# Designing a nanobody against a PRC-barrel protein

The target is a PRC-barrel domain-containing protein from Natronorubrum aibiense.

Target sequence: MENLLASDLQHKSVVGIDGSEVGVVHNVTMRVKSGTLENLVVDPHGRFSSQSAGFEMTDDDRLLIPISCIQDIRDHIIISE

Starting nanobody, numbered sequentially along the chain: QVQLQESGGGLVQAGGSLRLSCAASGITIEDYYMAWYRQTPGKQRERIAIILLDGSIKYVDSVKGRFTISRDDAKNTMYLQMNSLIPEDTAVYYCNLGNLTLSGFNNFWGRGTQVTVSS

The predicted pose of the binder on its target:
């Protein structure tokens, strides 16, 4: 079984499919009972607007990006709304 | 050997209805987000409907009120009911299932089914 650790995603850059810089992964959330990851918790790039992208924010001013927005995971996480 | 098979596409007159199905094999759909995308020539594939992991459902504005996404876990199948079709709905429709677990990132796509709405 391949294991995915939160540290494997931490510090990865998040970019939009249009090339926009979104931010850097701080942590992830998951559904405890299923073990399915639910959101990326992302430190936003200083020019990124969560309001125009429609993402929720945490109390610590981080982006909550649903896993369903992920298109690919390589050196960077590629998202699309 | 995960496979997604779309069906139910075809030619329909404007104002008509179609029901698309996406039958999954090799996985159980229960723990996946589930979405329908469509693509017209020259444009990027767009997500038009999704059932999120928590069960909530979202649509793009252009289909809201006309299209309904649903799932039948017993049949391992997702559906898209498409009502009040207009020529602008003409596209190839793709089903998409995915999740991110300790086993890795999964992002499965069907081959697509053509929907053509004539005026």
């Amino acid at each position: 079984m391949e294991n995915l650790l939160a540290s494997d995603l931490q510090h990865k850059s998040v970019v939009g499919i249009d090339g926009s810089e979104v931010g850097v992964v701080h942590n992830v959330t998951m559904r405890v009972k299923s073990g399915t990851l639910e959101n990326l918790v992302v430190d936003p790039h200083g020019r990124f607007s969560s309001q125009s992208a429609g993402f929720e924010m945490t109390d610590d001013d981080r982006l909550l990006i649903p896993i369903s927005c992920i298109q690919d995971i390589r050196d960077h996480i590629i998202i699309s709304e | 050997q995960v496979q997604l098979q779309e069906s139910g596409g075809g030619l329909v007159q404007a104002g008509g209805s179609l029901r698309l199905s996406c039958a999954a094999s090799g996985i159980t759909i229960e723990d996946y987000y589930m979405a329908w995308y469509r693509q017209t020539p020259g444009k990027q594939r767009e997500r038009i409907a999704i059932i999120l992991l928590d069960g909530s459902i979202k649509y793009v504005d252009s289909v809201k009120g006309r299209f309904t996404i649903s799932r039948d876990d017993a049949k391992n199948t997702m559906y898209l009911q498409m009502n009040s079709l207009i020529p602008e709905d003409t596209a190839v429709y793709y089903c998409n299932l995915g999740n991110l677990t300790l086993s890795g990132f999964n992002n499965f796509w069907g081959r697509g089914t053509q929907v053509t709405v004539s005026s």

All structures and binding effects here are computational predictions, with no experimental measurements behind them.

1. Would ordering L53I give me a better binder than the starting design? No, an equivalent binder is predicted, so the starting design remains the parent. In CDR2, L53 rests against the target's R31 and T36. Isoleucine keeps the R31 contact, adds a backbone hydrogen bond there, and trades T36 for I67. The two side chains are equally large and similarly hydrophobic, which may explain the even exchange.

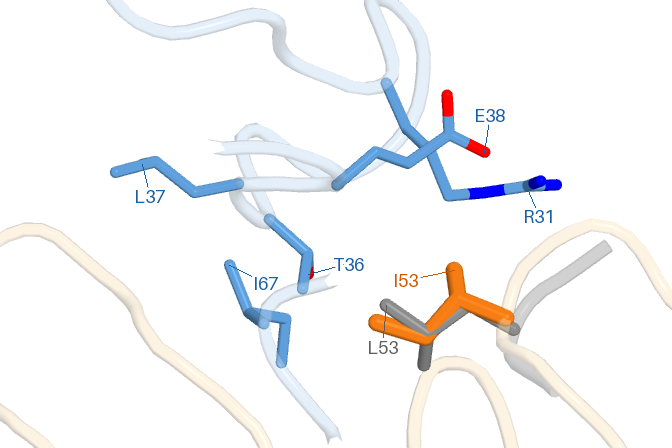
L53I beside target R31, T36, E38 and I67, with the old side chain gray, the new one orange and target residues blue. Dashes in these pictures mark polar contacts in a single prediction; the text counts only contacts that most of the models share.

2. If I introduce Y33M and L102P, does binding go down? Yes, it is predicted to drop, and the parent stays. Y33 in CDR1 lies against the target's I67 and S68, while L102 in CDR3 forms a backbone hydrogen bond with target L4. The variant cannot be placed reliably. Methionine lacks the flat ring and proline lacks a backbone NH, so either could be responsible.

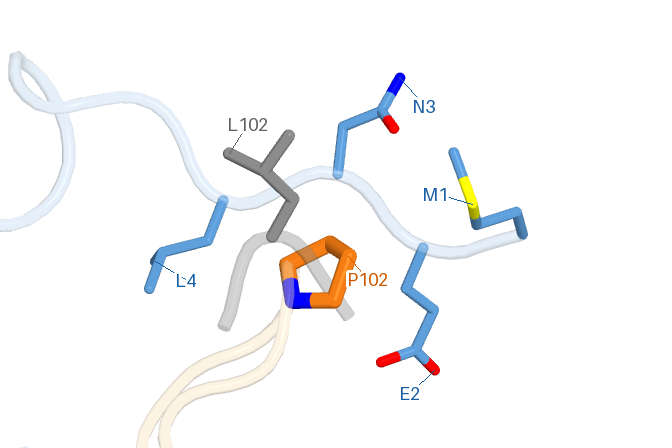
L102P near target M1, E2, N3 and L4, with the variant laid onto the parent's pose.

3. Good or bad for binding: L53V, D54E and L100V? Bad, by prediction, and none is kept. In the parent, L100 of CDR3 nestles among the target's L4, L37, I67 and I73, and its backbone hydrogen-bonds to L37. Valine shortens both this side chain and the one at 53, while D54E keeps a negative charge in a spot near target E38. Poorer packing is plausible, but no trustworthy pose emerges to confirm it.

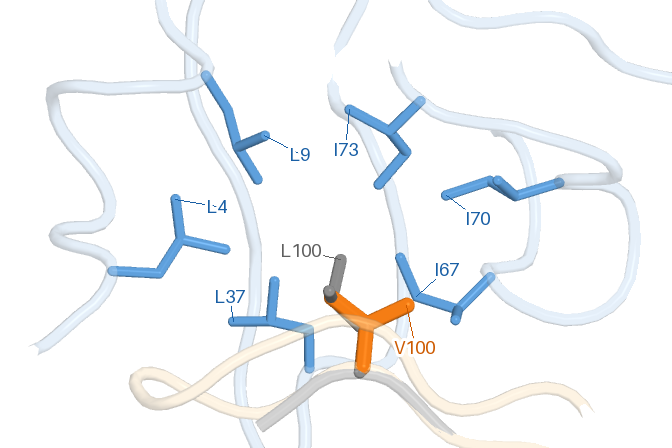
L100V among target L4, L37, I67, I70 and I73.

4. What is the binding verdict on Y33F with D54S? Unfavorable: weaker binding is predicted, so both are dropped. Serine removes the charge near the target's E38, which ought to ease repulsion, and phenylalanine keeps the ring that meets target I67 and S68. Yet the variant's placement is uncertain. The tyrosine hydroxyl or the aspartate may matter in a way the parent's contacts do not reveal.

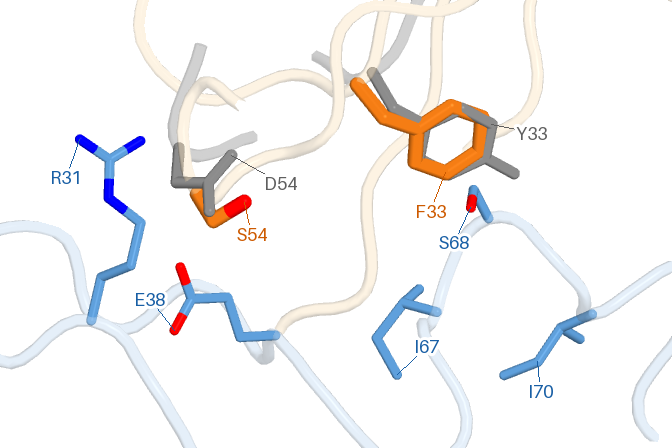
Y33F and D54S with target R31, E38, I67 and S68.

5. Do L100F and N107L strengthen or weaken the complex? They weaken it in the model, and the parent stands. Phenylalanine brings a rigid, bulky ring to the hydrophobic site that L100 occupies. N107, also in CDR3, only grazes the target's I70 and Q71 before losing its polar amide. Crowding at 100 is a reasonable guess, though there is no dependable pose and the mutations cannot be separated.

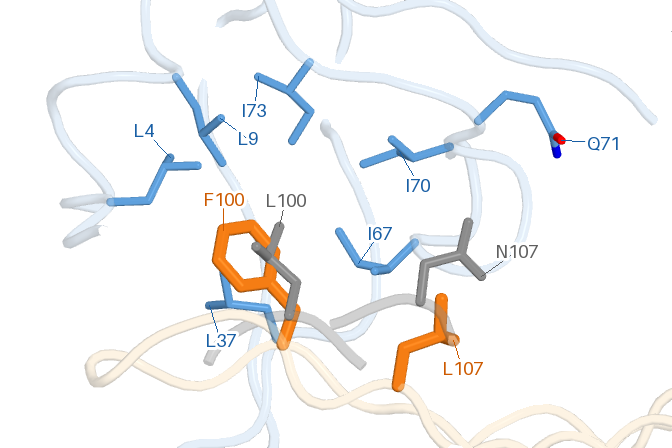
L100F and N107L near target L4, L37, I67, I70, Q71 and I73.

6. Would ordering L52E give me a better binder than I have now? Yes, a better binder is predicted, and it becomes the parent. L52 in CDR2 only brushes the target's S68, whereas glutamate hydrogen-bonds to it. The binder's framework R47, already bonded to the S68 backbone, gains a further bond to that serine. A carboxylate suits a hydroxyl partner, and these gains apparently outweigh the loss of the contacts that binder L100 and L102 made with target L4.

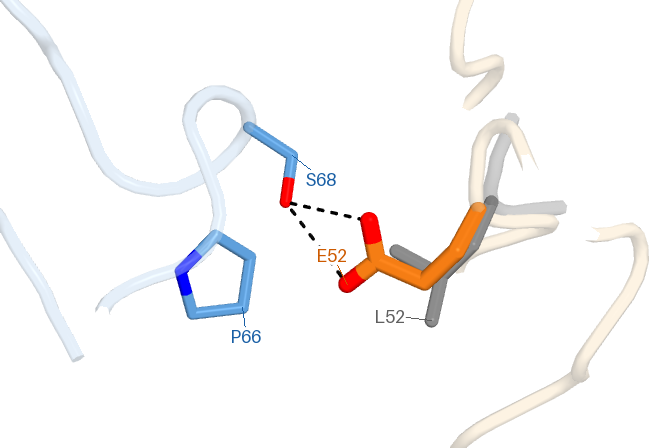
L52E beside target P66 and S68.

7. If I now introduce L53I and G104E, does binding go down? No, it is predicted to go up, and both enter the parent. At this stage L53 contacts the target's R31, E38 and I67, and isoleucine adds T36. In CDR3, G104 has no lasting contact, and glutamate just skims target L5. Binder E52 also settles against target P66, and the L102 backbone bonds to target L5. Since L53I alone was neutral in step 1, the gain may depend on G104E or on having E52 present.

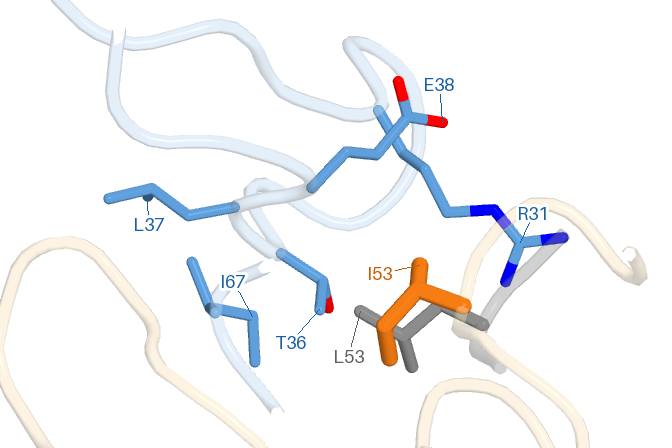
L53I with target R31, T36, E38 and I67.

8. Good or bad for binding: I53F? Bad, the prediction says, so isoleucine stays. Phenylalanine still touches the target's R31 and T36 but gives up E38 and I67, and neighboring binder E52 loses its contact with target P66. This single mutation suggests that shape matters here, with a branched aliphatic side chain fitting better than a larger flat ring.

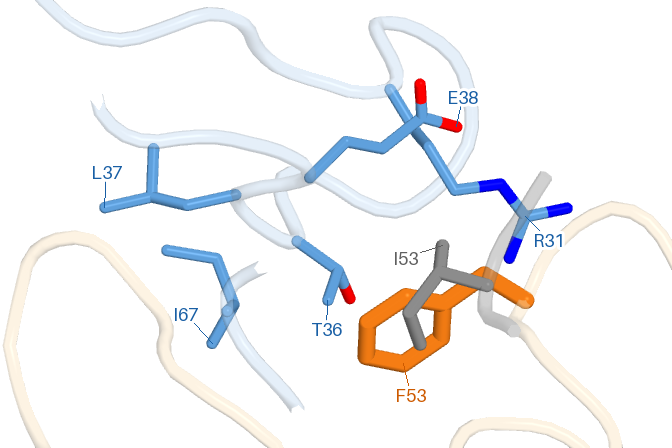
I53F near target R31, T36, E38 and I67.

9. What is the binding verdict on Y32F? Indifferent: no real change is predicted, and the parent keeps Y32. Neither residue makes a persistent contact with the target from this CDR1 position, so removing the hydroxyl probably leaves the interface undisturbed.

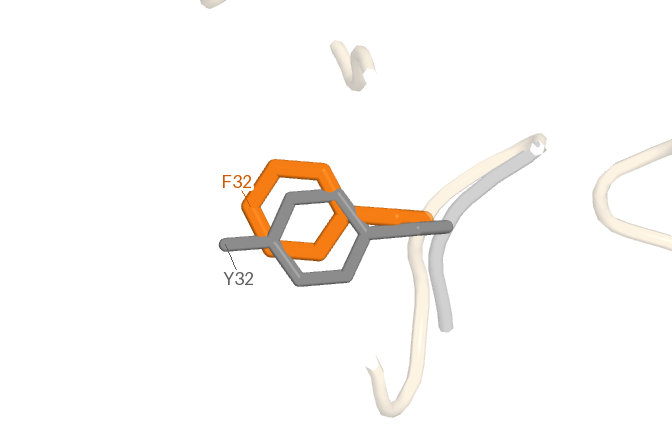
Y32F, with no target residue close enough to be drawn.

10. Do L100R and T101Q strengthen or weaken the complex? They are predicted to weaken it greatly, and neither is kept. The parent's L100 sits against the target's L37, I67 and I73, while T101 in CDR3 lightly touches target L5 and G35 to L37. The variant has no convincing pose. Putting a charge among hydrophobic side chains is the likelier cost, although the longer glutamine could contribute.

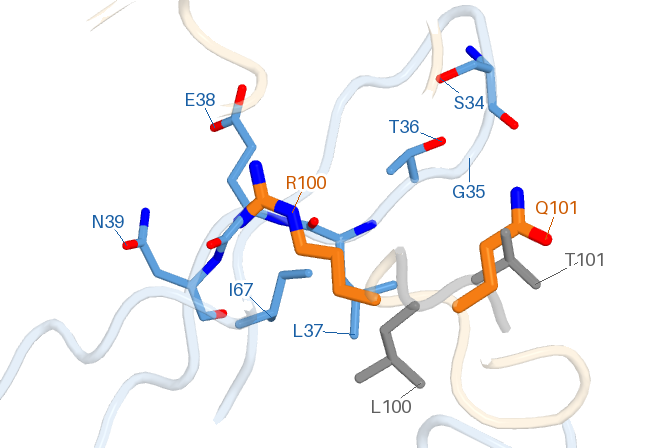
L100R and T101Q near target G35, T36, L37 and I67, with the variant laid onto the parent's pose.

11. Would ordering Y33L, N99L and E104P give me a better binder? No, a much worse one is predicted, and the parent is unchanged. Y33L removes the ring from the target's I67 and S68. In CDR3, N99 only grazes target T36 and I67, and E104 only grazes L5, but leucine and proline at these positions could reshape the loop. With no reliable placement, the loss cannot be assigned to any one mutation.

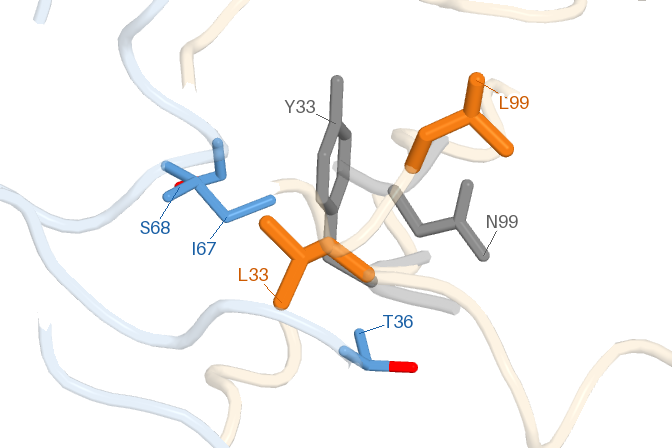
Y33L and N99L near target T36, I67 and S68, with the variant laid onto the parent's pose.

12. If I introduce D31S, does binding go down? No, it holds steady in the prediction, and the parent keeps D31. This CDR1 aspartate forms a salt bridge with the target's R31. Serine merely brushes target S34 and T36, and binder E52 comes away from target P66. The salt bridge seems dispensable, perhaps because water competes well for both charges.

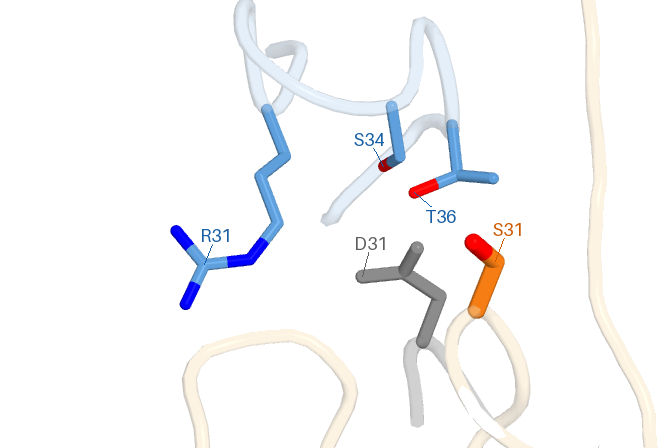
Binder D31S beside target R31, S34 and T36.

13. Good or bad for binding: E52Y with E104S? Very bad, as modelled, and the pair is set aside. Tyrosine still lies against the target's P66 but loses the hydrogen bond to S68. Binder I53 also loses target E38 and I67, and binder L100 loses target I73. Position 104 just swaps a faint contact with target L5 for faint ones with M1 and L4. Together with step 6, this points toward the loss of E52, without isolating it.

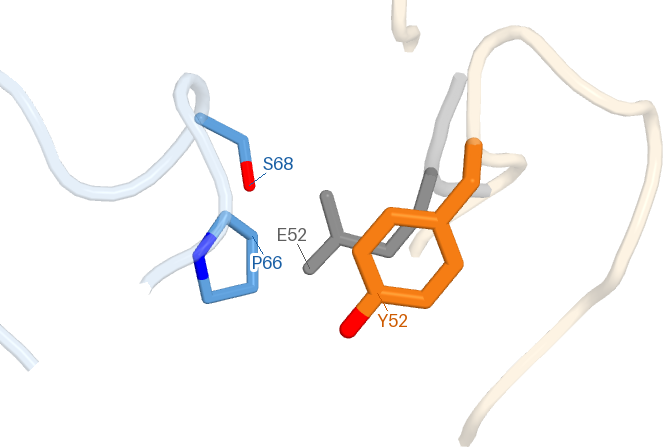
E52Y beside target P66 and S68.

14. What is the binding verdict on D31S, I53A and L102G? Unfavorable: far weaker binding is predicted, so the parent remains. Alanine is probably too short to reproduce I53's packing against the target's R31, T36, E38 and I67. Glycine removes the side chain that meets target A6 and may loosen the backbone that bonds to L5. No firm pose results, but D31S alone was tolerated, so suspicion falls on the other two.

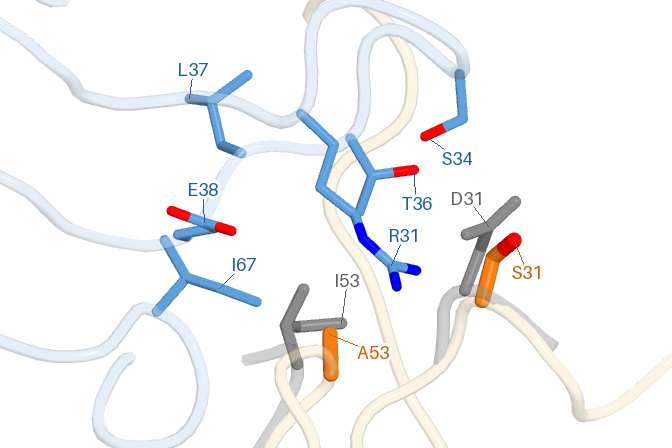
I53A and D31S near target R31, S34, T36, E38 and I67, with the variant laid onto the parent's pose.

15. Do Y33G, E52K and S103F strengthen or weaken the complex? They weaken it severely in the prediction, and all are discarded. Glycine strips away the ring at the target's I67 and S68, and lysine reverses the charge of the side chain that bonds to S68. Phenylalanine adds bulk in CDR3, where S103 only skims target L5. The variant's position is unresolved, and any of these could contribute.

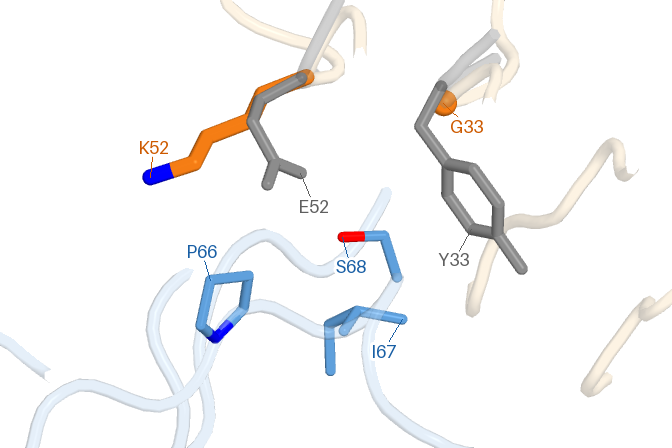
E52K and Y33G near target P66, I67 and S68.

16. Would ordering M34V, I50V and E104S give me a better binder? Yes, a better binder is predicted, and all three join the parent. Binder position 34 in CDR1 has no lasting target contact before or after, and position 50 in CDR2 only brushes the target's S68 either way. Position 104 shifts its light touch from target L5 to L4. These contacts do not explain the gain, which might come from how the loops are supported. E104S is evidently acceptable here, making E52Y the stronger suspect in step 13.

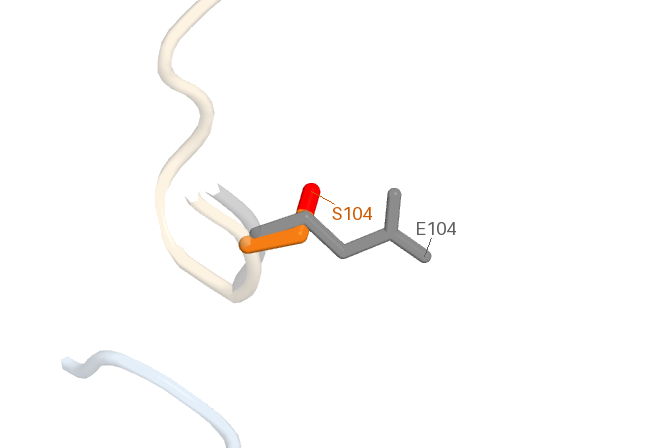
E104S, with no target residue close enough to be drawn.

17. If I introduce Y33W and L100I, does binding go down? No, it is predicted to hold steady, and the parent is retained. Tryptophan covers the target's I67 and S68 as tyrosine does. Isoleucine keeps the backbone bond to target L37 and the packing against L37 and I67, exchanging L4 and I73 for I70. Binder E30 and D54 gain hydrogen bonds to target R31 and N39, and the L102 backbone bond moves from target L5 to L4. Meanwhile, binder R47 loses its bond to the target's S68 backbone and I53 loses target I67, so gains and losses appear to balance.

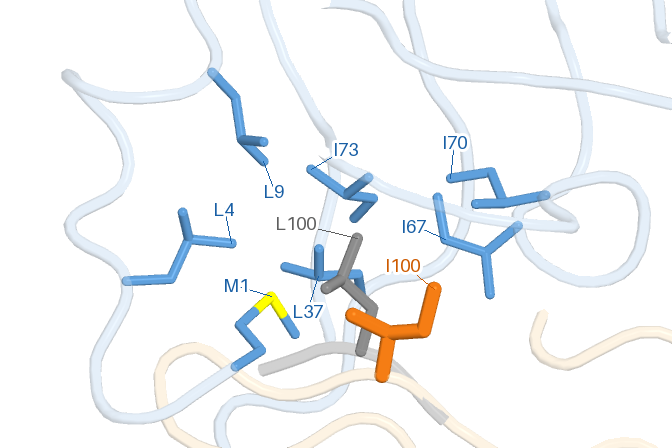
L100I among target L4, L37, I67, I70 and I73.

The best design is the one from step 16, carrying M34V, I50V, L52E, L53I and G104S. It is predicted to bind far better than the starting nanobody, with moderate confidence in the modelled interface.

Final sequence: QVQLQESGGGLVQAGGSLRLSCAASGITIEDYYVAWYRQTPGKQRERIAVIEIDGSIKYVDSVKGRFTISRDDAKNTMYLQMNSLIPEDTAVYYCNLGNLTLSSFNNFWGRGTQVTVSS

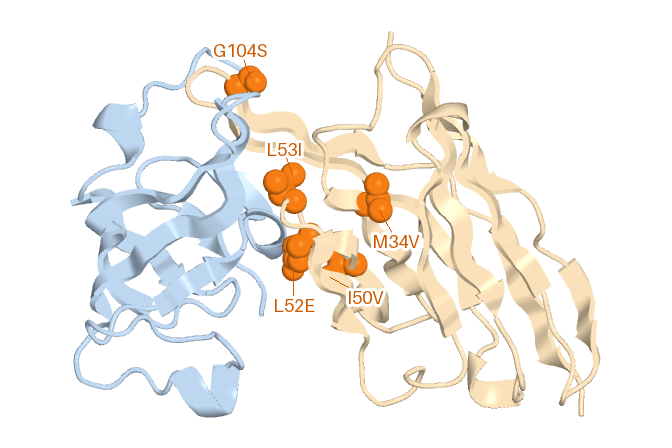
The final complex, with the target pale blue, the binder pale orange and side chains that differ from the start as orange spheres.

For this target, the predictions favor a leucine-sized aliphatic residue at binder position 100, set among target L4, L37, I67 and I73, with its backbone bonded to L37. The rest of CDR3 extends the interface. The L102 and S103 backbones bond to target L5 and L4, the L102 side chain meets target A6 and M30, and F105, never varied, covers target I70 to I73.

The target's S68 favors hydrogen-bonding partners: glutamate at binder position 52, the clearest single gain, alongside R47. Binder position 33 suits tyrosine against target I67 and S68, with tryptophan tolerated alongside L100I. Position 53 suits isoleucine or leucine. The binder's Y32 hydroxyl and D31 salt bridge appear optional.

The predictions argue most directly against phenylalanine at 53. They also discourage small residues at 53, valine, phenylalanine or arginine at 100, replacing Y33 with anything smaller, tyrosine or lysine at 52, and proline or glycine at 102. Each of these appears only in combination with other mutations, so its individual cost remains an inference.